# Substitutions in a minibinder against a TNase-like domain-containing protein

The target was a TNase-like domain-containing protein from Comamonadaceae.

Target sequence: MCTVTRVSDGDSLRALCPGLGGVTRIRLRGIDAPELRQRYGQQARQAVLALCQKQAIRIPARPARDRYQRVLADVHCGGVDVSLRLVQSGLAWVYRPTAAEYPRLVQAERRAQRARLGLWGDAHPVAPWTWRRQHANR

Starting minibinder sequence: SEEEIERRYDELLDEYDRRVTEVFQEALKENPGLSEEGIQRLMTKLVKEFEVLFKRAVKEMMEALQ

Folding the sequences together gives this model.
Amino acid sequence: MCTVTRVSDGDSLRALCPGLGGVTRIRLRGIDAPELRQRYGQQARQAVLALCQKQAIRIPARPARDRYQRVLADVHCGGVDVSLRLVQSGLAWVYRPTAAEYPRLVQAERRAQRARLGLWGDAHPVAPWTWRRQHANR
Amino acid sequence: SEEEIERRYDELLDEYDRRVTEVFQEALKENPGLSEEGIQRLMTKLVKEFEVLFKRAVKEMMEALQ
């Protein structure tokens, strides 16, 4: 059991997790949200904040971690699957390397694209991984 | 500079994350019979209290840099 202490951006948060030694950095698995300085980045962050700030979340006792020691997790806030909610709203992309594990996210992304929701309303949406490459040396 | 502000903000955030963890762990030791609901209420209380303190510390940091 953890309590969300801060939402950093649309796919990153911090939570107080007694079982993991204290405040823990968590990355939402399955999605890639726009960077804060990227178009829709603040909107994605605000959506996660509205769902998750000060909410209880459950993290496995031995969670997967990335090379930066962030916990990789599927997070529910107030009963809401956060990754799914963001993709459904056009506020995050499905993360390509794990897409096969998340058929519901893939389907939600396709629906949001067809409905031109959120970031899909732009004529030329820029993926976060492309945006990061374009801004890597600034 | 903006880089100095970001660095100091990150340092404050890490410091306050450590402090809330320490206070929480001490409170658990002092109250070993807490239910899951009691632990959750304690966590929520501490997170709220430290959010206020952190926001004040950020404000003071910004005033000192201006």

All structures and binding changes described here were computed for each variant, not measured.

Trial 1. Carrying V20L, the complex with the target was predicted to be more stable than with the starting design. Val20, in the binder's first helix, had only grazed target Val23, whereas Leu20 packed against both Val23 and Leu16. The longer side chain probably buried more of this hydrophobic patch on the target's strands. The variant became the working design.

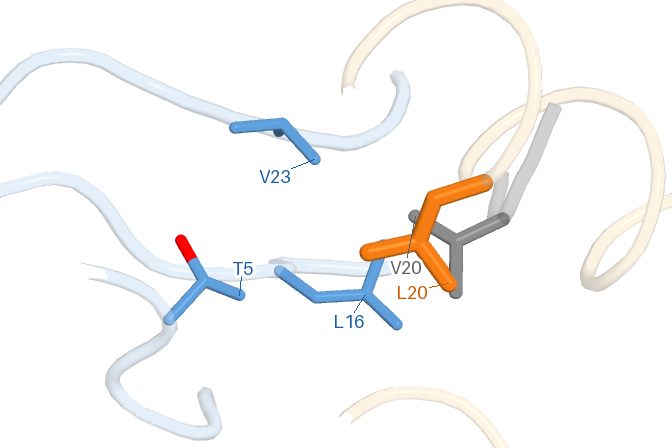
V20L near target Thr5, Leu16 and Val23, with the old side chain in gray, the new one in orange and target residues in blue. Each close-up shows one of several predicted models, with close polar atoms joined by dashes; the text goes by what most predictions agree on, which may be fewer bonds.

Trial 2. With Q25R, the binder's predicted binding was essentially unchanged from that of the working design. Gln25, further along the first helix, had brushed target Gly21, and Arg25 made no lasting contact with the target. So marginal an interaction apparently cost little to lose. Gln25 was retained.

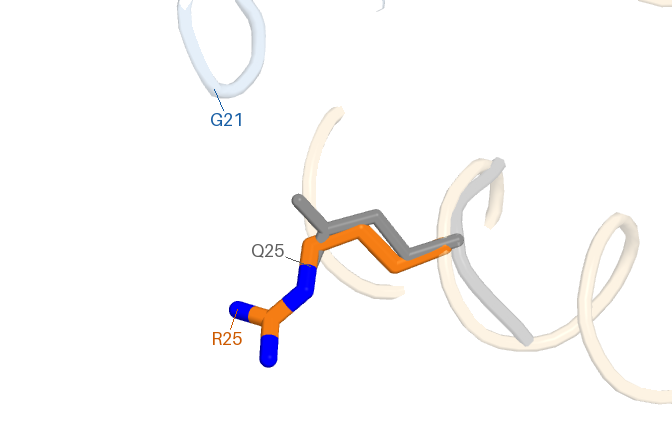
Q25R beside target Gly21.

Trial 3. Our calculations indicated that L13M was neutral toward complex formation. Like the leucine before it, Met13 in the first helix lay against target Arg6 and Arg14, whose side chains offer nonpolar stems beneath their charged tips. Binder Asp17 also gained a salt bridge to Arg6, without a clear net benefit. Leu13 stayed in the working design.

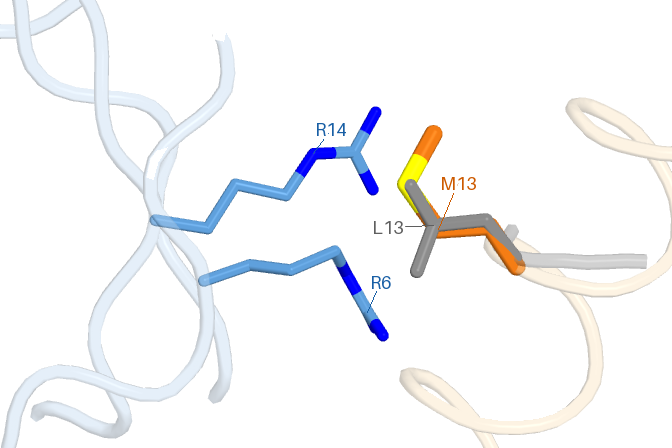
L13M beside target Arg6 and Arg14.

Trial 4. With Y9E and L13T together in the first helix, the modelled complex appeared more stable than that of the working design. Binder Tyr9 had been only lightly touching target Arg6 in the working design, and Glu9 had no persistent contact. Thr13 preserved the packing on target Arg6 and Arg14. Extra negative charge and less bulk may have suited these arginines, but the contacts did not explain the gain, and neither substitution was tested alone. Both were carried forward.

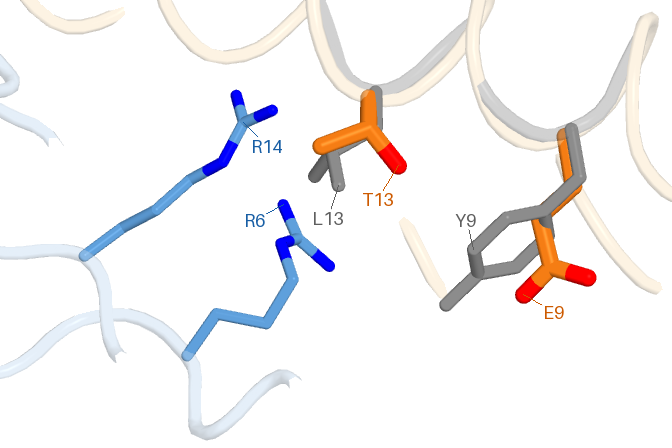
L13T and Y9E with target Arg6 and Arg14.

Trial 5. Carrying Q25N, the binder was predicted to bind about as well as the working design. In the current model, binder Gln25 formed a hydrogen bond to the backbone of target Gly21, which the shorter Asn25 only skimmed. That bond had not been evident in trial 2, so it was probably an intermittent one of little value. The substitution was not kept.

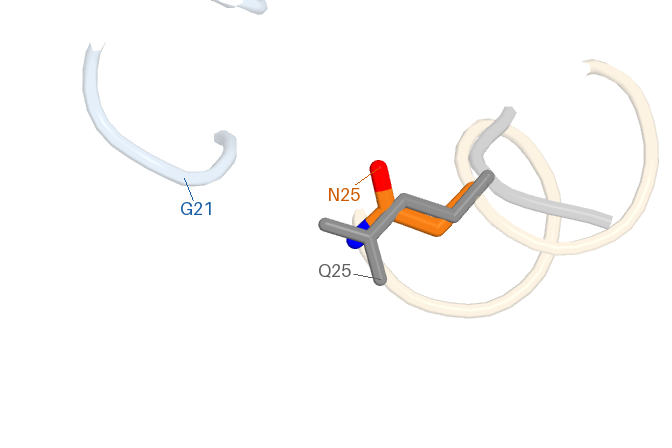
Q25N beside target Gly21.

Trial 6. The calculations suggested that E36Q neither favored nor disfavored complex formation. Position 36 lay in the binder's second helix, and neither glutamate nor glutamine engaged the target consistently. Removing a charge away from the contact surface evidently mattered little, and the working design remained as it was.

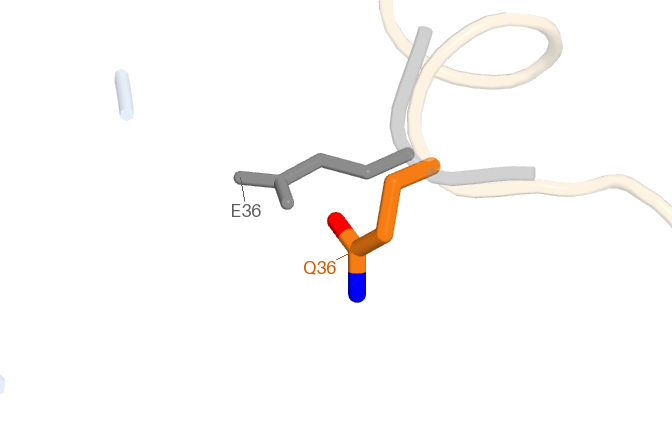
E36Q, with no target residue close enough to be drawn.

Trial 7. Carrying E2I, D14N and F54A, the complex was predicted to be less stable than that of the working design. In the first helix, Ile2 gave up the faint contact of Glu2 with target Arg37, and Asn14 made only a hydrogen bond to target Arg14 where Asp14 had made a salt bridge. In the second helix, Ala54 lost the packing of Phe54 on target Arg6. Binder Thr13 also stopped packing on Arg14. A weaker hold on the arginines was a plausible cause, though no single substitution could be blamed. All three were discarded.

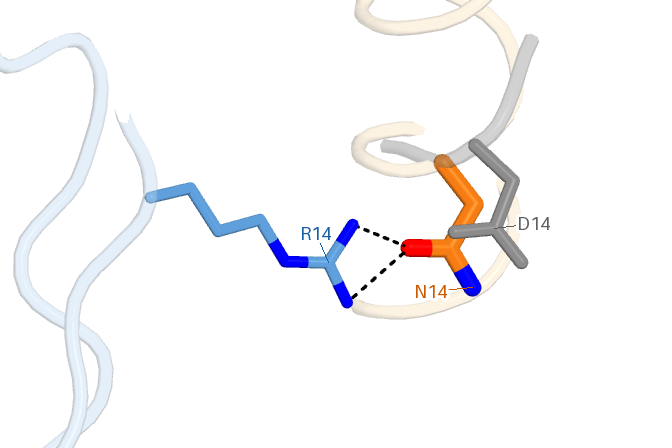
D14N beside target Arg14.

Trial 8. With E6D, R18A and V47I, the binder was improved in predicted binding relative to the working design. In the first helix, Asp6 kept the salt bridge that Glu6 had made to Arg37 in a target loop, and binder Glu2 now packed on that arginine too. Position 18 had no regular target contact as either arginine or alanine. In the second helix, Val47 had rested on target Thr3 and Thr5, and the larger Ile47 also reached Leu16. Fuller packing may have helped, as may the removal of a positive charge from a binder facing several arginines, but these effects were not separated. All three substitutions entered the working design.

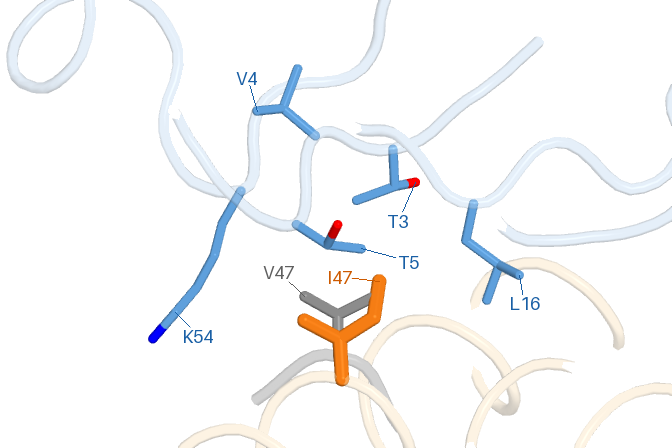
V47I among target Thr3, Val4, Thr5, Leu16 and Lys54.

Trial 9. Our calculations indicated that Q25R, tried again in the updated working design, was neutral toward complex formation. This time binder Arg25 packed on target Gly21 and hydrogen-bonded to its backbone, where Gln25 had made only glancing contact. Together with trials 2 and 5, this suggested that contacts from position 25 could come and go with little consequence. Gln25 was again retained.

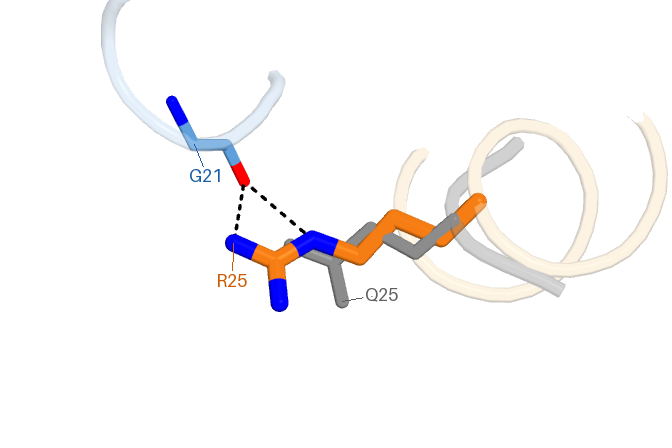
Q25R near target Gly21.

Trial 10. With Y16F, the modelled complex appeared as stable as that of the working design. Neither Tyr16 nor Phe16, in the binder's first helix, held a contact with the target, so the lost hydroxyl group had no partner to give up across the interface. The substitution was not adopted.

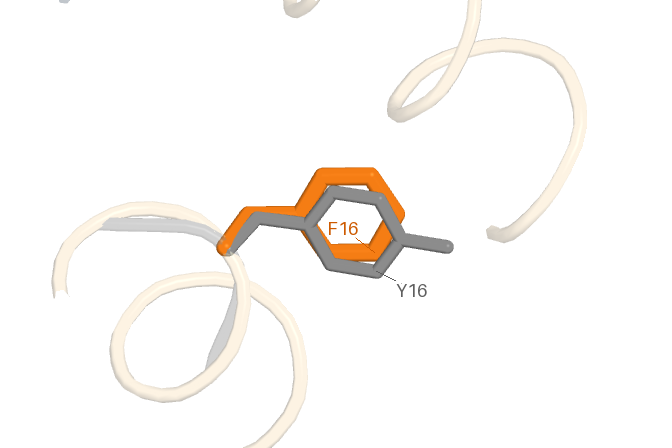
Y16F, with no target residue near enough to be shown.

Trial 11. Carrying E2I and T13D, the binder was severely impaired in predicted binding compared with the working design. Binder Glu2 had been packing on target Arg37 and forming a salt bridge with it, while Ile2 scarcely reached it. Asp13 still packed on target Arg6 and added a salt bridge and a backbone hydrogen bond to it, but lost the packing of Thr13 on Arg14. Binder Tyr16 and Asp17 gained packing on Arg6 and Arg14, respectively. These new contacts did not compensate. The cost may have come from the lost charge pair at Arg37, from crowding another carboxylate near binder Asp14 and Asp17, or from both. Neither substitution was kept.

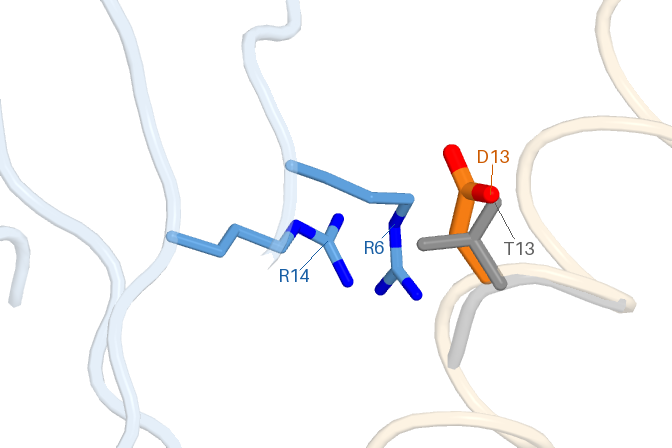
T13D beside target Arg6 and Arg14.

Trial 12. The calculations indicated that D17E with F24Y strongly disfavored complex formation. Binder Asp17 had formed salt bridges to target Arg6 and Arg14 and packed on Val23. Glu17 kept the Arg14 bridge and Val23 contact and packed on Arg14, but lost the bridge to Arg6. Tyr24, also in the first helix, lay on target Leu16 and Pro18 as Phe24 had. Elsewhere, binder Thr13 gained a hydrogen bond to Arg6, but packing was lost between binder Glu2 and target Arg37, Thr13 and Arg14, and Leu20 and Val23. The longer acid, or a hydroxyl on a hydrophobic patch, may have shifted the helix. The pair was rejected.

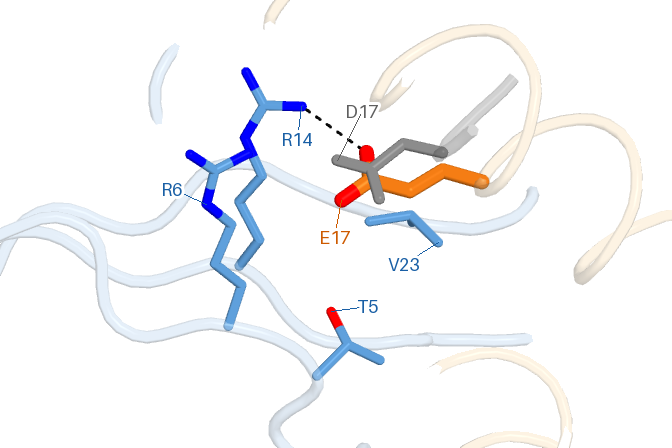
D17E among target Thr5, Arg6, Arg14 and Val23.

Trial 13. Carrying M43W, the complex was predicted to be far less stable than that of the working design. Met43, in the binder's second helix, had nestled against target Thr3, Leu16 and Pro18. The tryptophan variant could not be placed reliably on the target, so its contacts could not be interpreted. A rigid indole was probably too bulky for a site that a flexible methionine had filled. Met43 was retained.

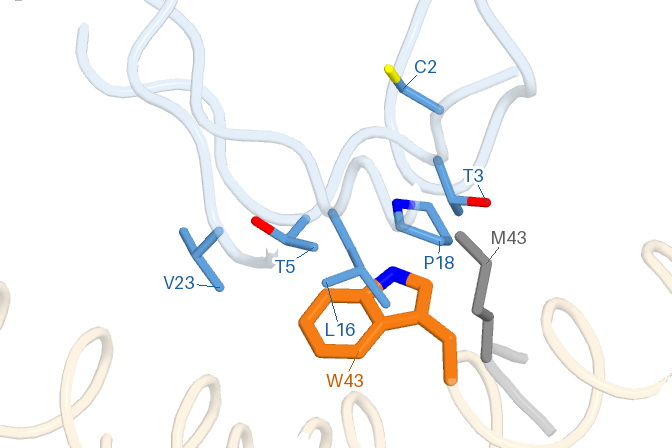
M43W among target Cys2, Thr3, Thr5, Leu16, Pro18 and Val23.

Trial 14. With E2Q and T21R, the binder was expected to bind more weakly than the working design. Binder Gln2 lost the salt bridge and packing of Glu2 with target Arg37, leaving only a slight touch. In the first helix, Thr21 had packed on target Gly22 and hydrogen-bonded to the backbone of Val23. Arg21 still packed on Gly22 but bonded to the backbone of Gly21 instead, and binder Leu20 lost its packing on Val23. A short polar side chain may have held this strand closer, although the lost charge at position 2 could equally have been responsible. Both substitutions were dropped.

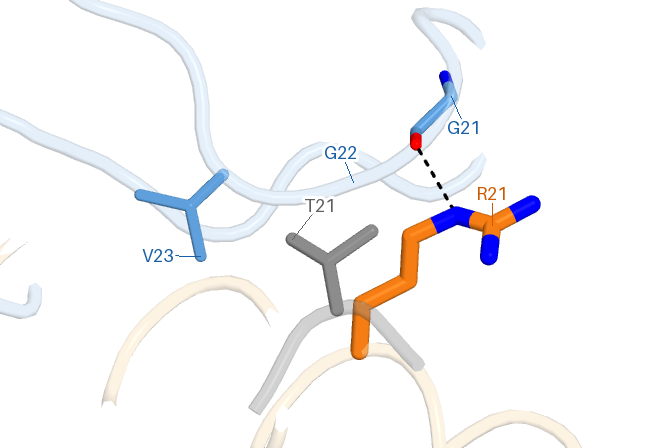
T21R beside target Gly21, Gly22 and Val23.

Trial 15. Our calculations indicated that K48N favored complex formation. Lys48, in the binder's second helix, had made only a passing contact with target Lys54, whereas Asn48 formed a hydrogen bond to it. The substitution probably helped by replacing a repulsion between like charges with a neutral amide able to accept a hydrogen bond. Asn48 joined the working design.

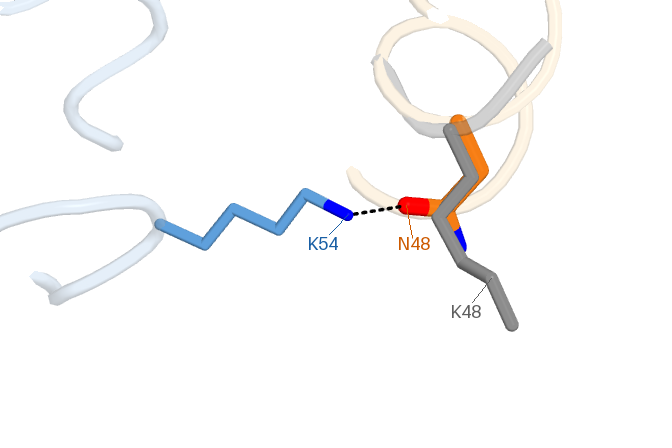
K48N beside target Lys54.

Trial 16. With D6W and L20W, the modelled complex appeared much less stable than that of the working design. Binder Asp6 had formed a salt bridge to target Arg37, and Leu20 had been packing on target Val23. No trustworthy binding arrangement emerged with the two tryptophans. Position 20 had benefited from a modest enlargement in trial 1, and an indole may have exceeded the available room, but the change at position 6 could also have contributed. Neither was carried forward.

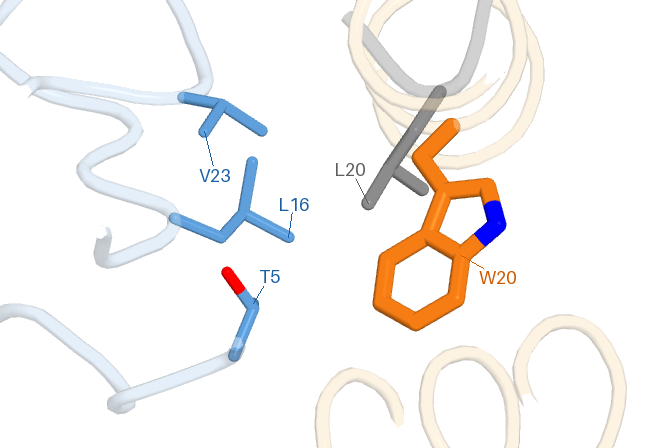
L20W near target Thr5, Leu16 and Val23.

Trial 17. Carrying D6S, the binder was about level with the working design in predicted binding. Binder Ser6 lost the salt bridge of Asp6 and only grazed target Arg37. That bridge therefore seemed dispensable, perhaps because binder Glu2 remained available to pair with the same arginine. Its loss alone was thus unlikely to explain trial 16. Asp6 stayed in the working design.

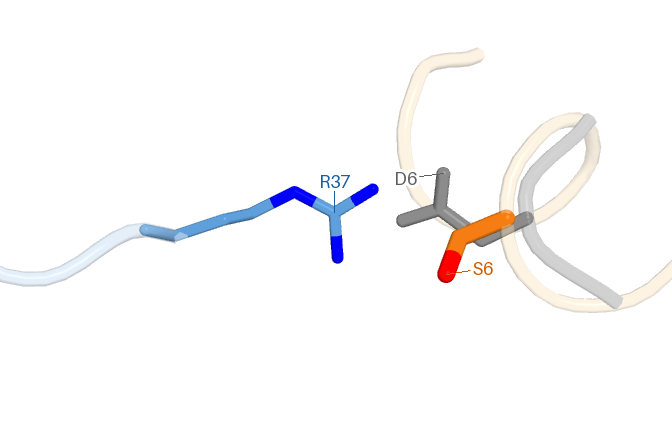
D6S beside target Arg37.

Trial 18. The calculations indicated that E2W with I47H heavily disfavored complex formation. Binder Trp2 packed on target Arg37 but lacked the salt bridge and backbone hydrogen bond of Glu2. Binder Ile47 had packed on target Thr3, Thr5 and Leu16, while His47 kept only Thr5 and leaned toward Lys54. Binder Glu51 switched its salt bridge from target Lys54 to Arg6, and binder Asp17 gained packing on Arg14. A polar ring may have fitted poorly where isoleucine had sat, though its effect could not be separated from that of E2W. Both were discarded.

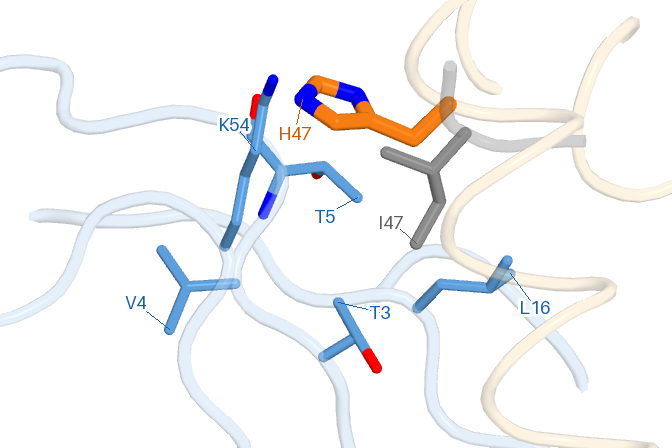
I47H among target Thr3, Val4, Thr5, Leu16 and Lys54.

The best design overall was the one reached in trial 15. It carried E6D, Y9E, L13T, R18A, V20L, V47I and K48N, had a confidently modelled interface, and was predicted to bind far better than the starting design.

Final minibinder sequence: SEEEIDRREDELTDEYDARLTEVFQEALKENPGLSEEGIQRLMTKLINEFEVLFKRAVKEMMEALQ

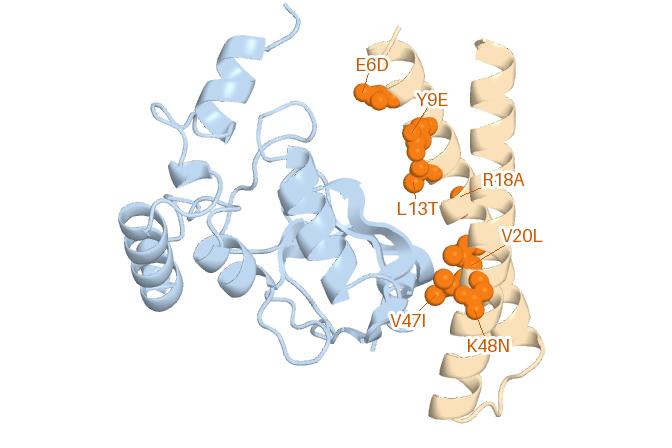
The whole final complex, with the target in pale blue, the binder in pale orange and the side chains that differ from the start as orange spheres.

For this target, the predictions favored closely fitted hydrophobic side chains over the patch formed by its Thr3, Thr5, Leu16, Pro18 and Val23. The binder supplied Leu20, Phe24, Met43 and Ile47, with leucine preferred to valine at position 20. Along the edges, binder Thr21 hydrogen-bonded to the backbone of target Val23, and binder Gln40 to target Thr3.

Around that patch, the predictions favored acidic or neutral polar partners for the target's basic residues. Binder Asp14 and Asp17 paired with target Arg14, while Thr13 packed on target Arg6 and Arg14. Binder Asn48 and Glu51 met target Lys54, and binder Glu2 held target Arg37. Every variant that replaced Glu2 fared worse, although each carried other substitutions too. Binder positions 6, 16, 25 and 36 tolerated the single changes tried.

The clearest things to avoid were tryptophan at binder position 43 and a lysine at position 48, facing the target's Lys54. Trp20, His47, Asp13, Glu17, Tyr24, Arg21, Asn14 and Ala54 in the binder were also suspect, but only on the evidence of combined substitutions. Overall, the predictions favored snug packing and well-placed charges over added bulk or extra contacts for their own sake.